Target, a RelE/ParE family toxin of a type II toxin-antitoxin system from an unclassified Sphingopyxis: MKRVIWTEAAINDLHAIERYLVETYSPVFARQIIASLIEAAHWLLDHPHGGSPLQIEGWRKWRPRKSRHILIYRTANDGIEVLRVRQERNDWRPVPQD

Starting nanobody (VHH): QVQLVESGGGLVQAGGSLRLSCAASGFDISGNPLHWYRQAPGKEREWVAAILGSKGTTHYADSVKGRFTISRDNAKNTVYLQMNSLKPEDTAVYYCNVFAKDDDDLGEMYWGQGTQVTVSS

Predicted complex (target, then binder):
Amino acid sequence: MKRVIWTEAAINDLHAIERYLVETYSPVFARQIIASLIEAAHWLLDHPHGGSPLQIEGWRKWRPRKSRHILIYRTANDGIEVLRVRQERNDWRPVPQD
Amino acid sequence: QVQLVESGGGLVQAGGSLRLSCAASGFDISGNPLHWYRQAPGKEREWVAAILGSKGTTHYADSVKGRFTISRDNAKNTVYLQMNSLKPEDTAVYYCNVFAKDDDDLGEMYWGQGTQVTVSS
Repeated sequence: MKRVIWTEAAINDLHAIERYLVETYSPVFARQIIASLIEAAHWLLDHPHGGSPLQIEGWRKWRPRKSRHILIYRTANDGIEVLRVRQERNDWRPVPQD
Repeated sequence: QVQLVESGGGLVQAGGSLRLSCAASGFDISGNPLHWYRQAPGKEREWVAAILGSKGTTHYADSVKGRFTISRDNAKNTVYLQMNSLKPEDTAVYYCNVFAKDDDDLGEMYWGQGTQVTVSS
């Protein structure tokens, strides 16, 4: 059975992202972004090689469409494990309005 | 096993007050962001209030600011929504929501079953 496992670090990353988005934009926008990242992790269950490989063997990164955040994850026999969630800082412009 | 159980809803006259509870089990609410939402018949689910972080910083929708207060009791693993000066527009099913991981490290969005609030004019 396919499952999404979240490390403590990844959970803490989501909480920090939520706090930042609430303070910078709004609680409604923050919840939309968090929900989209969780949905992206579930999408990876059906597309475990959808992300790009990283230098550490088995580790991959995936940036959901229209997202400024990336999932750092690895594949496993029965799913994926989200290791970190990072904001991609290649563009300091504000996140597009939803 | 993560579970949220809302309670405290009921029928109240306009101008009255209710206190909703969201009892959590299977995870620790301290430090974990928790949100209240509401949904009136035929309308989309609407965000109401949140309590975030270990300091418990609170946020409110404009429509409830000054009337509703979110708080938590970490010892009881419970979050509250005190609703004062209720209006007929506040009539809805109220839900609490978290993102949490269970004992197997499965991370999910969890919702309670909801509690009905009805404000009569």

The site was a mostly helical face of the toxin, including H15, E18, V22, R31 and I38, together with the strand from R3 to W6. Numbering runs sequentially along each chain and follows no antibody scheme. All structures and binding outcomes here were computed, and none was measured in an assay. Each mutant was built on the best design so far, the parent, and compared with it. All mutations were in the nanobody.

## Mutant 1: H35T

H35 in CDR1 hydrogen-bonded to target E18 and lay against target R31. The H35T mutant was a far poorer predicted binder, and it could not be placed reliably on the toxin. Threonine was probably too short to reach E18 or fill the space beside R31.

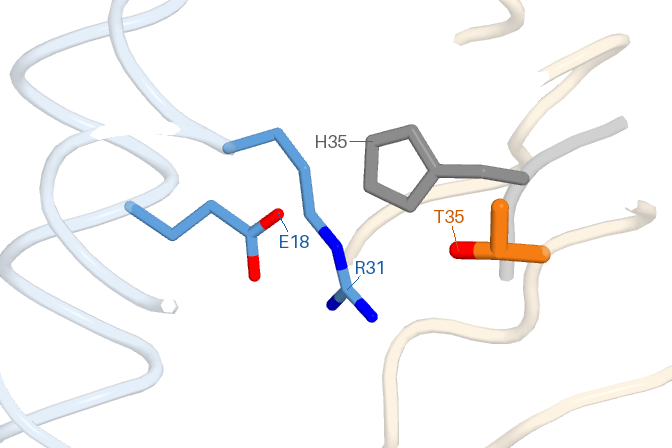
H35T near target E18 and R31, with the old side chain in gray, the new one in orange and target residues in blue. In every panel, a dashed line is a polar contact in that particular model; some don't hold up in repeat predictions, and the text doesn't count them.

## Mutant 2: E108H

E108 in CDR3 made a hydrogen bond to target H42. With E108H, predicted binding was about unchanged, and the parent was kept. The histidine found no lasting partner, which suggested that the bond to H42 contributed little.

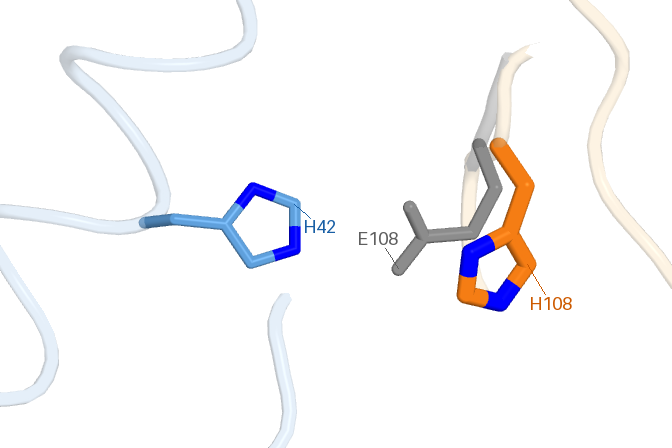
E108H beside target H42.

## Mutant 3: P33K/D104P

P33 in CDR1 rested against target H15 and E18, while D104 in CDR3 only grazed target I5. P33K/D104P was predicted to bind far more weakly and had no dependable bound structure. Lysine may have crowded the helix, or proline may have distorted CDR3; the two effects could not be separated.

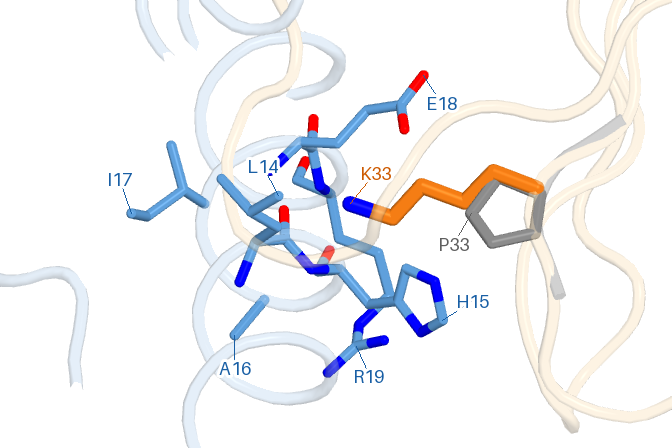
P33K, laid onto the parent's pose, beside target residues L14 to R19.

## Mutant 4: H35T/G107L

H35T again replaced the histidine between target E18 and R31, and G107L replaced a CDR3 glycine whose backbone hydrogen-bonded to target W6. The pair was far inferior by the score, and its placement was uncertain. H35T alone had done the same, so little could be learned about the leucine.

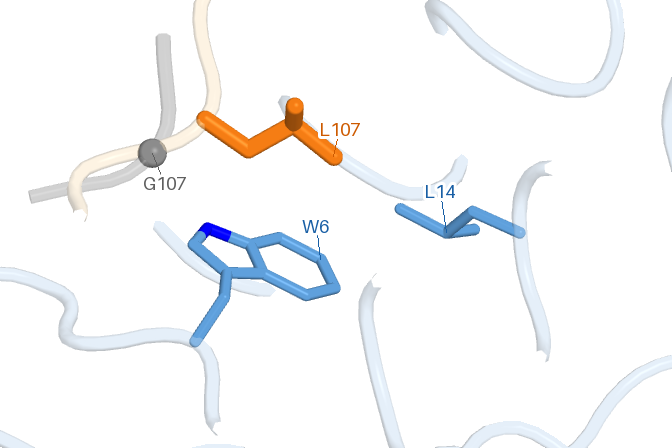
G107L near target W6 and L14.

## Mutant 5: D104R

D104R reversed the charge of the aspartate at the edge of target I5. The mutant was predicted to bind more tightly and became the parent. The contacts did not explain the gain, since R104 sat near the like-charged target R3. Nearby, binder K101 left target I11 and was now in a salt bridge with target E8, so the benefit may have been indirect.

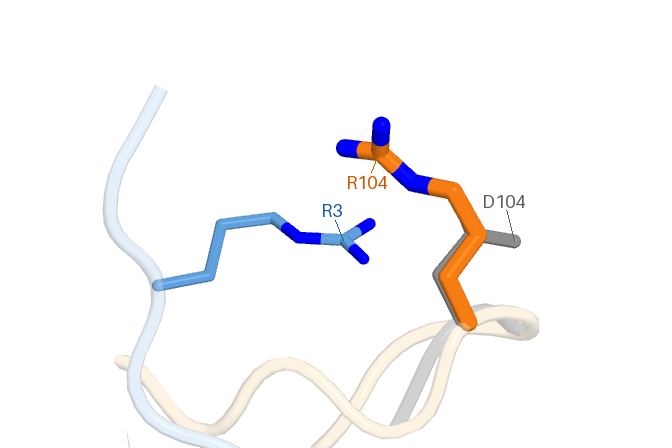
D104R next to target R3.

## Mutant 6: N32G/K101T/L106K

In the parent, N32 in CDR1 brushed target H15, K101 paired with target E8, and L106 in CDR3 lay along target R3 and I5. N32G/K101T/L106K was predicted to bind much worse. G32 still skimmed H15, T101 touched I11 but lost the salt bridge, and K106 kept only a faint contact with target V4. Binder Y37 also lost a hydrogen bond to target R31. Weaker anchoring of CDR3 was a plausible cause, although N32G may have contributed.

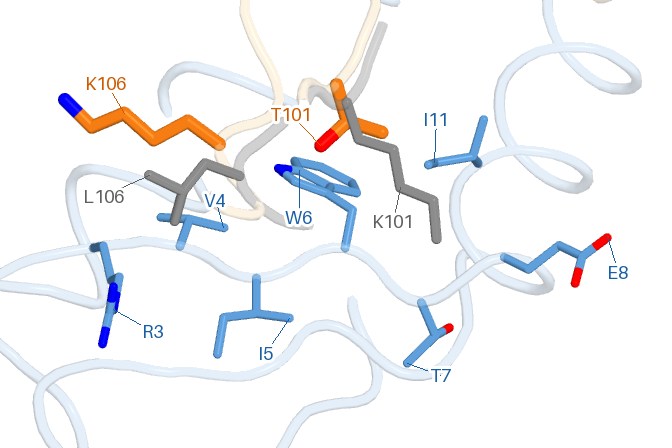
K101T and L106K along target R3 to E8 and I11.

## Mutant 7: K101A

K101A changed only the lysine paired with target E8. This mutant was a poorer predicted binder. Alanine hardly reached target I11, and a new hydrogen bond from binder N32 to target H15 did not compensate. The long, positive side chain therefore appeared useful here.

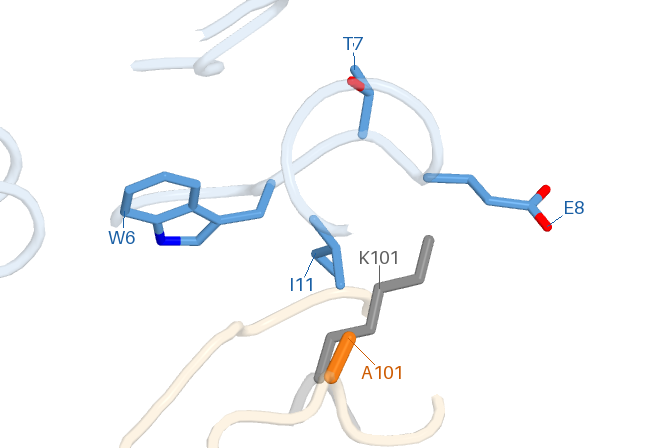
K101A near target W6, T7, E8 and I11.

## Mutant 8: P33N/N97W/D105R

P33 sat against target H15 and E18, N97 in CDR3 hydrogen-bonded to target R31, and D105 made a backbone-to-backbone hydrogen bond with target W6. P33N/N97W/D105R was superior by the score, and all three mutations were carried forward. N33 hydrogen-bonded to E18 and the backbone of H15, and also touched target R19. W97 lay against E18 and R31, while binder H35 lost contact with R31. R105 kept the backbone bond and added contact with target I5. Added polar bonds and a broad aromatic surface probably suited the charged helices, but no single mutation could be credited.

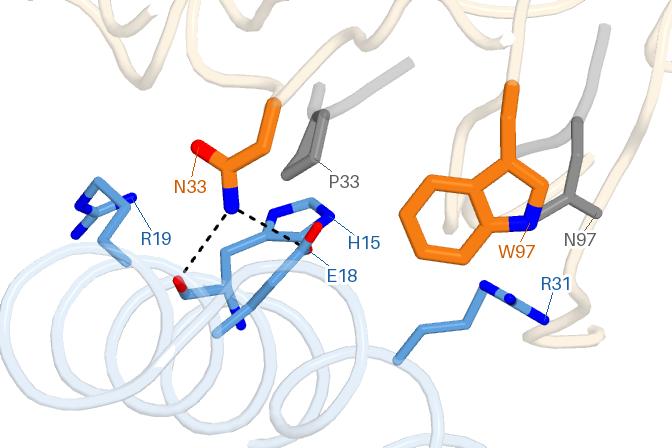
P33N and N97W among target H15, E18, R19 and R31.

## Mutant 9: G31Q/N33L/R105Y

G31 in CDR1 lightly touched target H15 and R19, N33 bonded to H15 and E18, and R105 ran along target I5 and W6. G31Q/N33L/R105Y was predicted to bind far more weakly, with no trustworthy pose. Leucine cannot make asparagine's side-chain hydrogen bonds, which made N33L a suspect, though the bulkier residues at 31 and 105 could also have mattered.

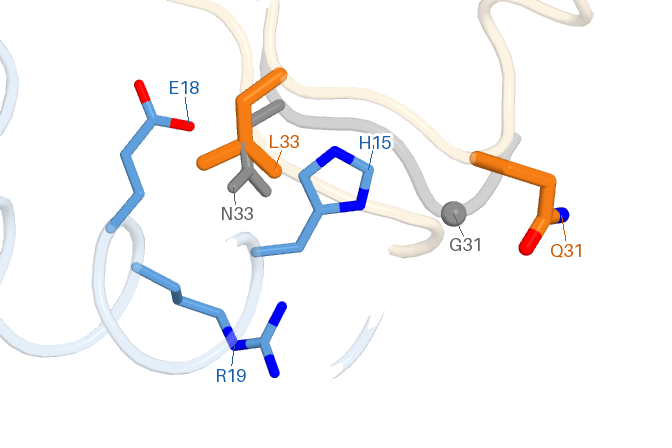
N33L and G31Q near target H15, E18 and R19.

## Mutant 10: H59R

H59 in CDR2 leaned on target V22. H59R left the prediction essentially level and was not adopted. The arginine lay against target E23 instead and formed a salt bridge with it, apparently an even trade.

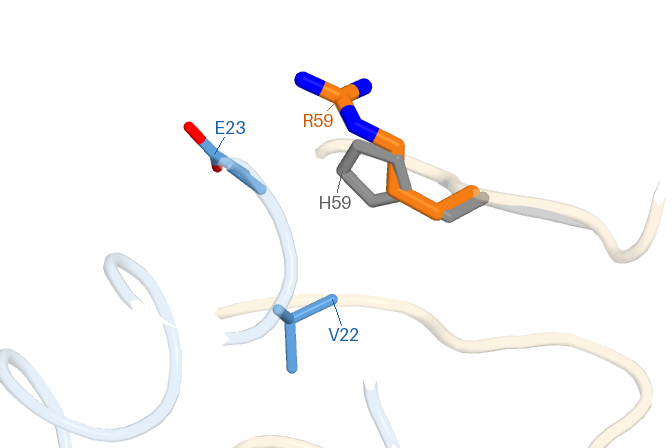
H59R beside target V22 and E23.

## Mutant 11: A100S

A100 in CDR3 had only a glancing contact with target H15. The A100S mutant was predicted to bind about as well as the parent, which was retained. Serine made the same marginal contact, and its hydroxyl gained no target partner.

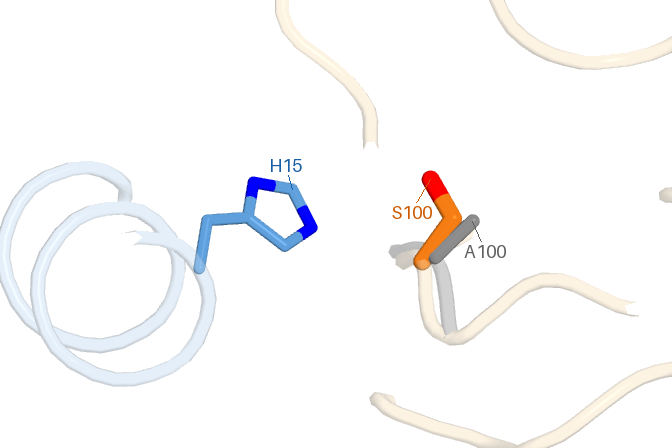
A100S near target H15.

## Mutant 12: W97N/F99L/L106Q

W97 covered target E18 and R31, and L106 touched target R3. F99 in CDR3 nestled among target I11, L14, H15, I34 and I38, with a backbone hydrogen bond to H15. W97N/F99L/L106Q was predicted to bind worse. N97 regained its hydrogen bond to R31 and Q106 still touched R3, but L99 no longer reached I11 or I34. Binder Y37 and W111 also stopped resting against R31. Shrinking the two aromatic residues likely left the helical face less well covered.

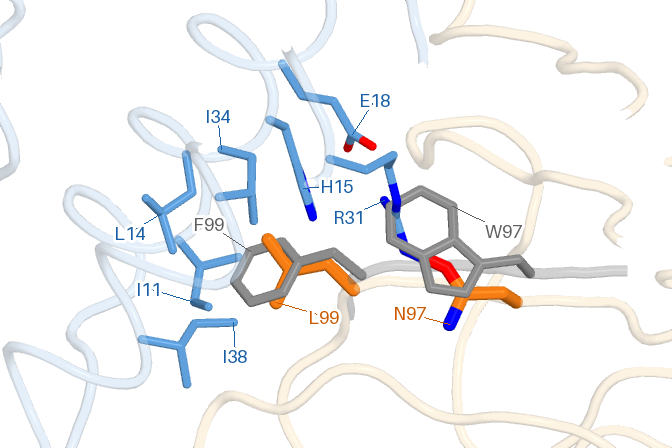
F99L and W97N facing target I11, L14, H15, E18, R31, I34 and I38.

## Mutant 13: L106R/G107V

L106 lay against target R3, and G107 now only skirted target W6, I11 and I38. L106R/G107V was a better predicted binder and became the parent. V107 fitted against all three of those hydrophobic residues, whereas R106 merely brushed target V4 and W6. Binder R105 gained a salt bridge with target E81, and F99 shifted from I38 toward target E18. Filling the hydrophobic patch was a likely reason, though valine was not tested alone.

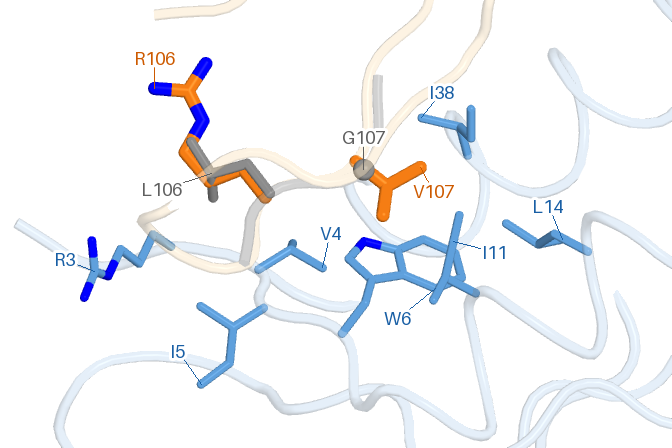
G107V and L106R near target R3 to W6, I11, L14 and I38.

## Mutant 14: R105S

R105 touched target I5, bonded backbone to backbone with W6 and paired with E81. R105S made no real difference to the score, so arginine stayed. Serine kept the I5 contact and the backbone bond, suggesting that the salt bridge was dispensable.

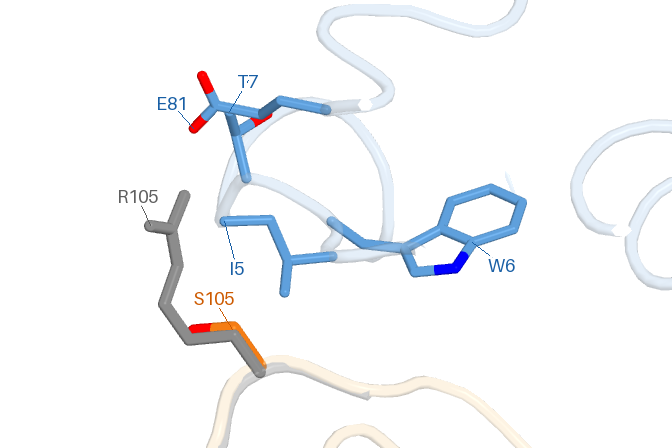
R105S near target I5, W6, T7 and E81.

## Mutant 15: M109F

M109 in CDR3 rested on target A35. Predicted binding with M109F was comparable, and the parent stood. The ring spread across target R31, I34, A35 and I38, but binder W97 lost contact with target E18, and binder E108 lost its bond to target H42. The gains and losses may have cancelled.

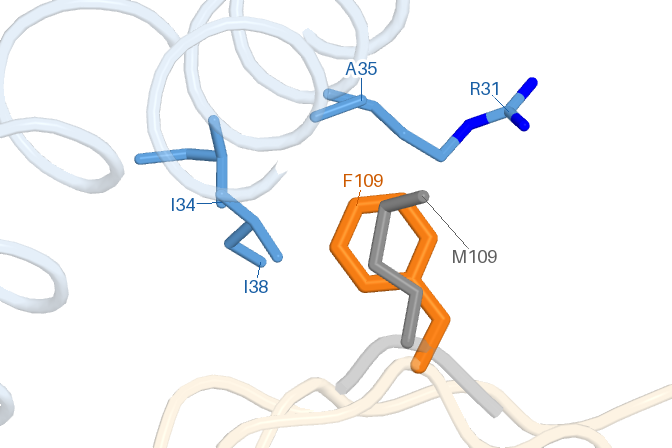
M109F against target R31, I34, A35 and I38.

## Mutant 16: N32D/R105I/V107I

N32 hydrogen-bonded to target H15, R105 engaged target I5, W6 and E81, and V107 sat against target W6, I11 and I38. N32D/R105I/V107I was a much poorer predicted binder. D32 lost the hydrogen bond, I105 lost only the salt bridge, and I107 kept valine's partners. Binder F99 came away from target I11, and W111 from target R31. Since R105S had lost the same salt bridge without cost, the likelier causes were a new negative charge near target E18 or a poor fit of either isoleucine.

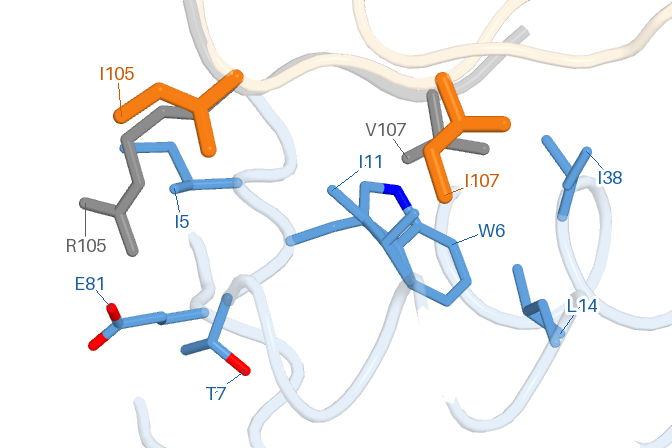
V107I and R105I near target I5 to T7, I11, L14, I38 and E81.

## Mutant 17: R106E/V107A

R106 made only faint contact with target V4 and W6, while V107 filled the patch at target W6, I11 and I38. R106E/V107A was predicted to bind about equally well and was not carried forward. E106 formed a salt bridge with target R3. A107 touched only W6, and binder F99 returned to I38. These gains may have offset the smaller side chain at 107.

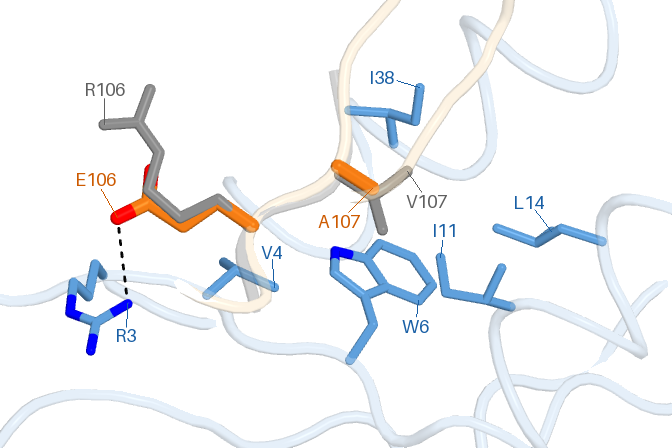
V107A and R106E near target R3, V4, W6, I11, L14 and I38.

## Mutant 18: H35G/R105I/R106G

H35 hydrogen-bonded to target E18, R105 contacted target I5, W6 and E81, and R106 skimmed target V4 and W6. H35G/R105I/R106G was far inferior by the score and gave no reliable complex. As with H35T, losing the histidine may have been enough, although R105I had also appeared in mutant 16 and glycine could have loosened CDR3.

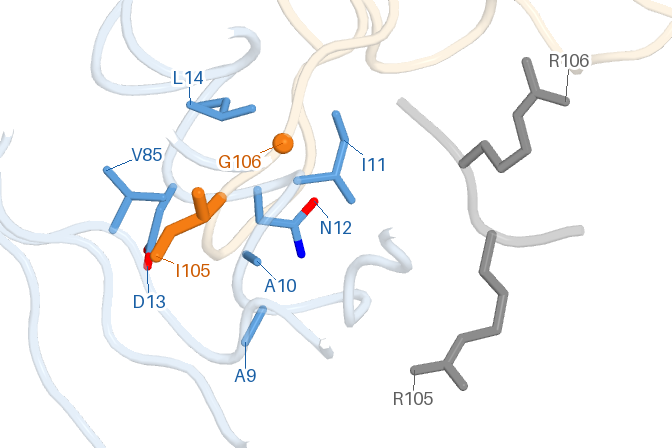
R105I and R106G, laid onto the parent's pose, with target A9 to L14 and V85.

## Mutant 19: G31N/R105K/E108H

The backbone of G31 hydrogen-bonded to target H15, R105 held target I5, W6 and E81, and E108 bonded to target H42. G31N/R105K/E108H was neither a better nor a poorer predicted binder, and the parent was kept. N31 and K105 preserved the backbone bonds, while the links to E81 and H42 disappeared. This agreed with the earlier signs that both links were optional.

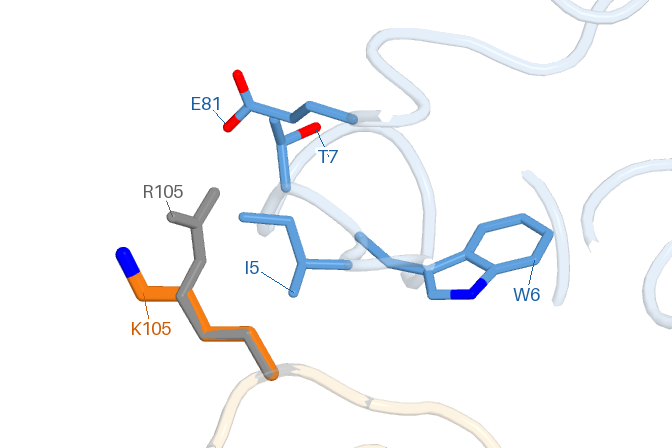
R105K near target I5, W6, T7 and E81.

## What the predictions favored

The best design was mutant 13, carrying P33N/N97W/D104R/D105R/L106R/G107V. It had a confidently modelled interface and was predicted to bind far better than the starting nanobody.

Final sequence: QVQLVESGGGLVQAGGSLRLSCAASGFDISGNNLHWYRQAPGKEREWVAAILGSKGTTHYADSVKGRFTISRDNAKNTVYLQMNSLKPEDTAVYYCWVFAKDDRRRVEMYWGQGTQVTVSS

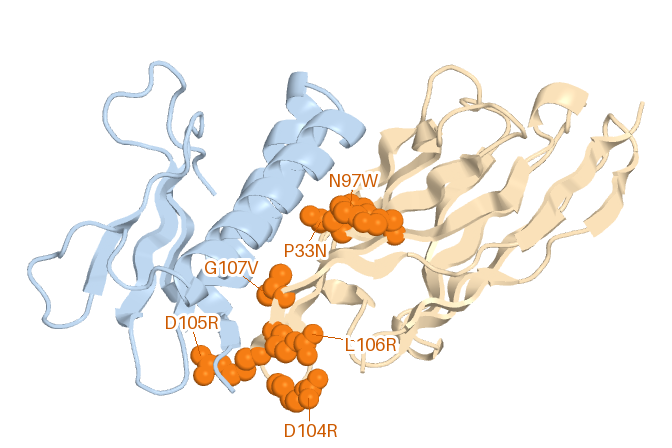
The final complex, with the target in pale blue, the binder in pale orange and side chains that differ from the start as orange spheres.

On the helices, the predictions favored polar CDR1 residues facing target H15 and E18. Binder H35 had the clearest support, as every mutant lacking it lost a reliable pose. N32 and N33 added hydrogen bonds, though neither was tested alone. The aromatic W97 and F99, also tested only in combination, covered target R31 and the hydrophobic surface around I11, L14 and I34.

Toward the strand, the predictions favored lysine at binder 101 opposite target E8, arginine over aspartate at 104, and a backbone hydrogen bond from 105 to target W6. Valine at 107 suited the patch of target W6, I11 and I38, with alanine tolerated alongside R106E. Binder positions 59, 100, 108 and 109 accepted the replacements tried, and salt bridges to target E23 or E81 brought no clear predicted benefit.

The predictions argued against shortening H35 or K101, or shrinking W97 and F99 together. With less certainty, because they appeared only in combinations, they also argued against lysine or leucine at 33, glycine or aspartate at 32, and isoleucine at 105.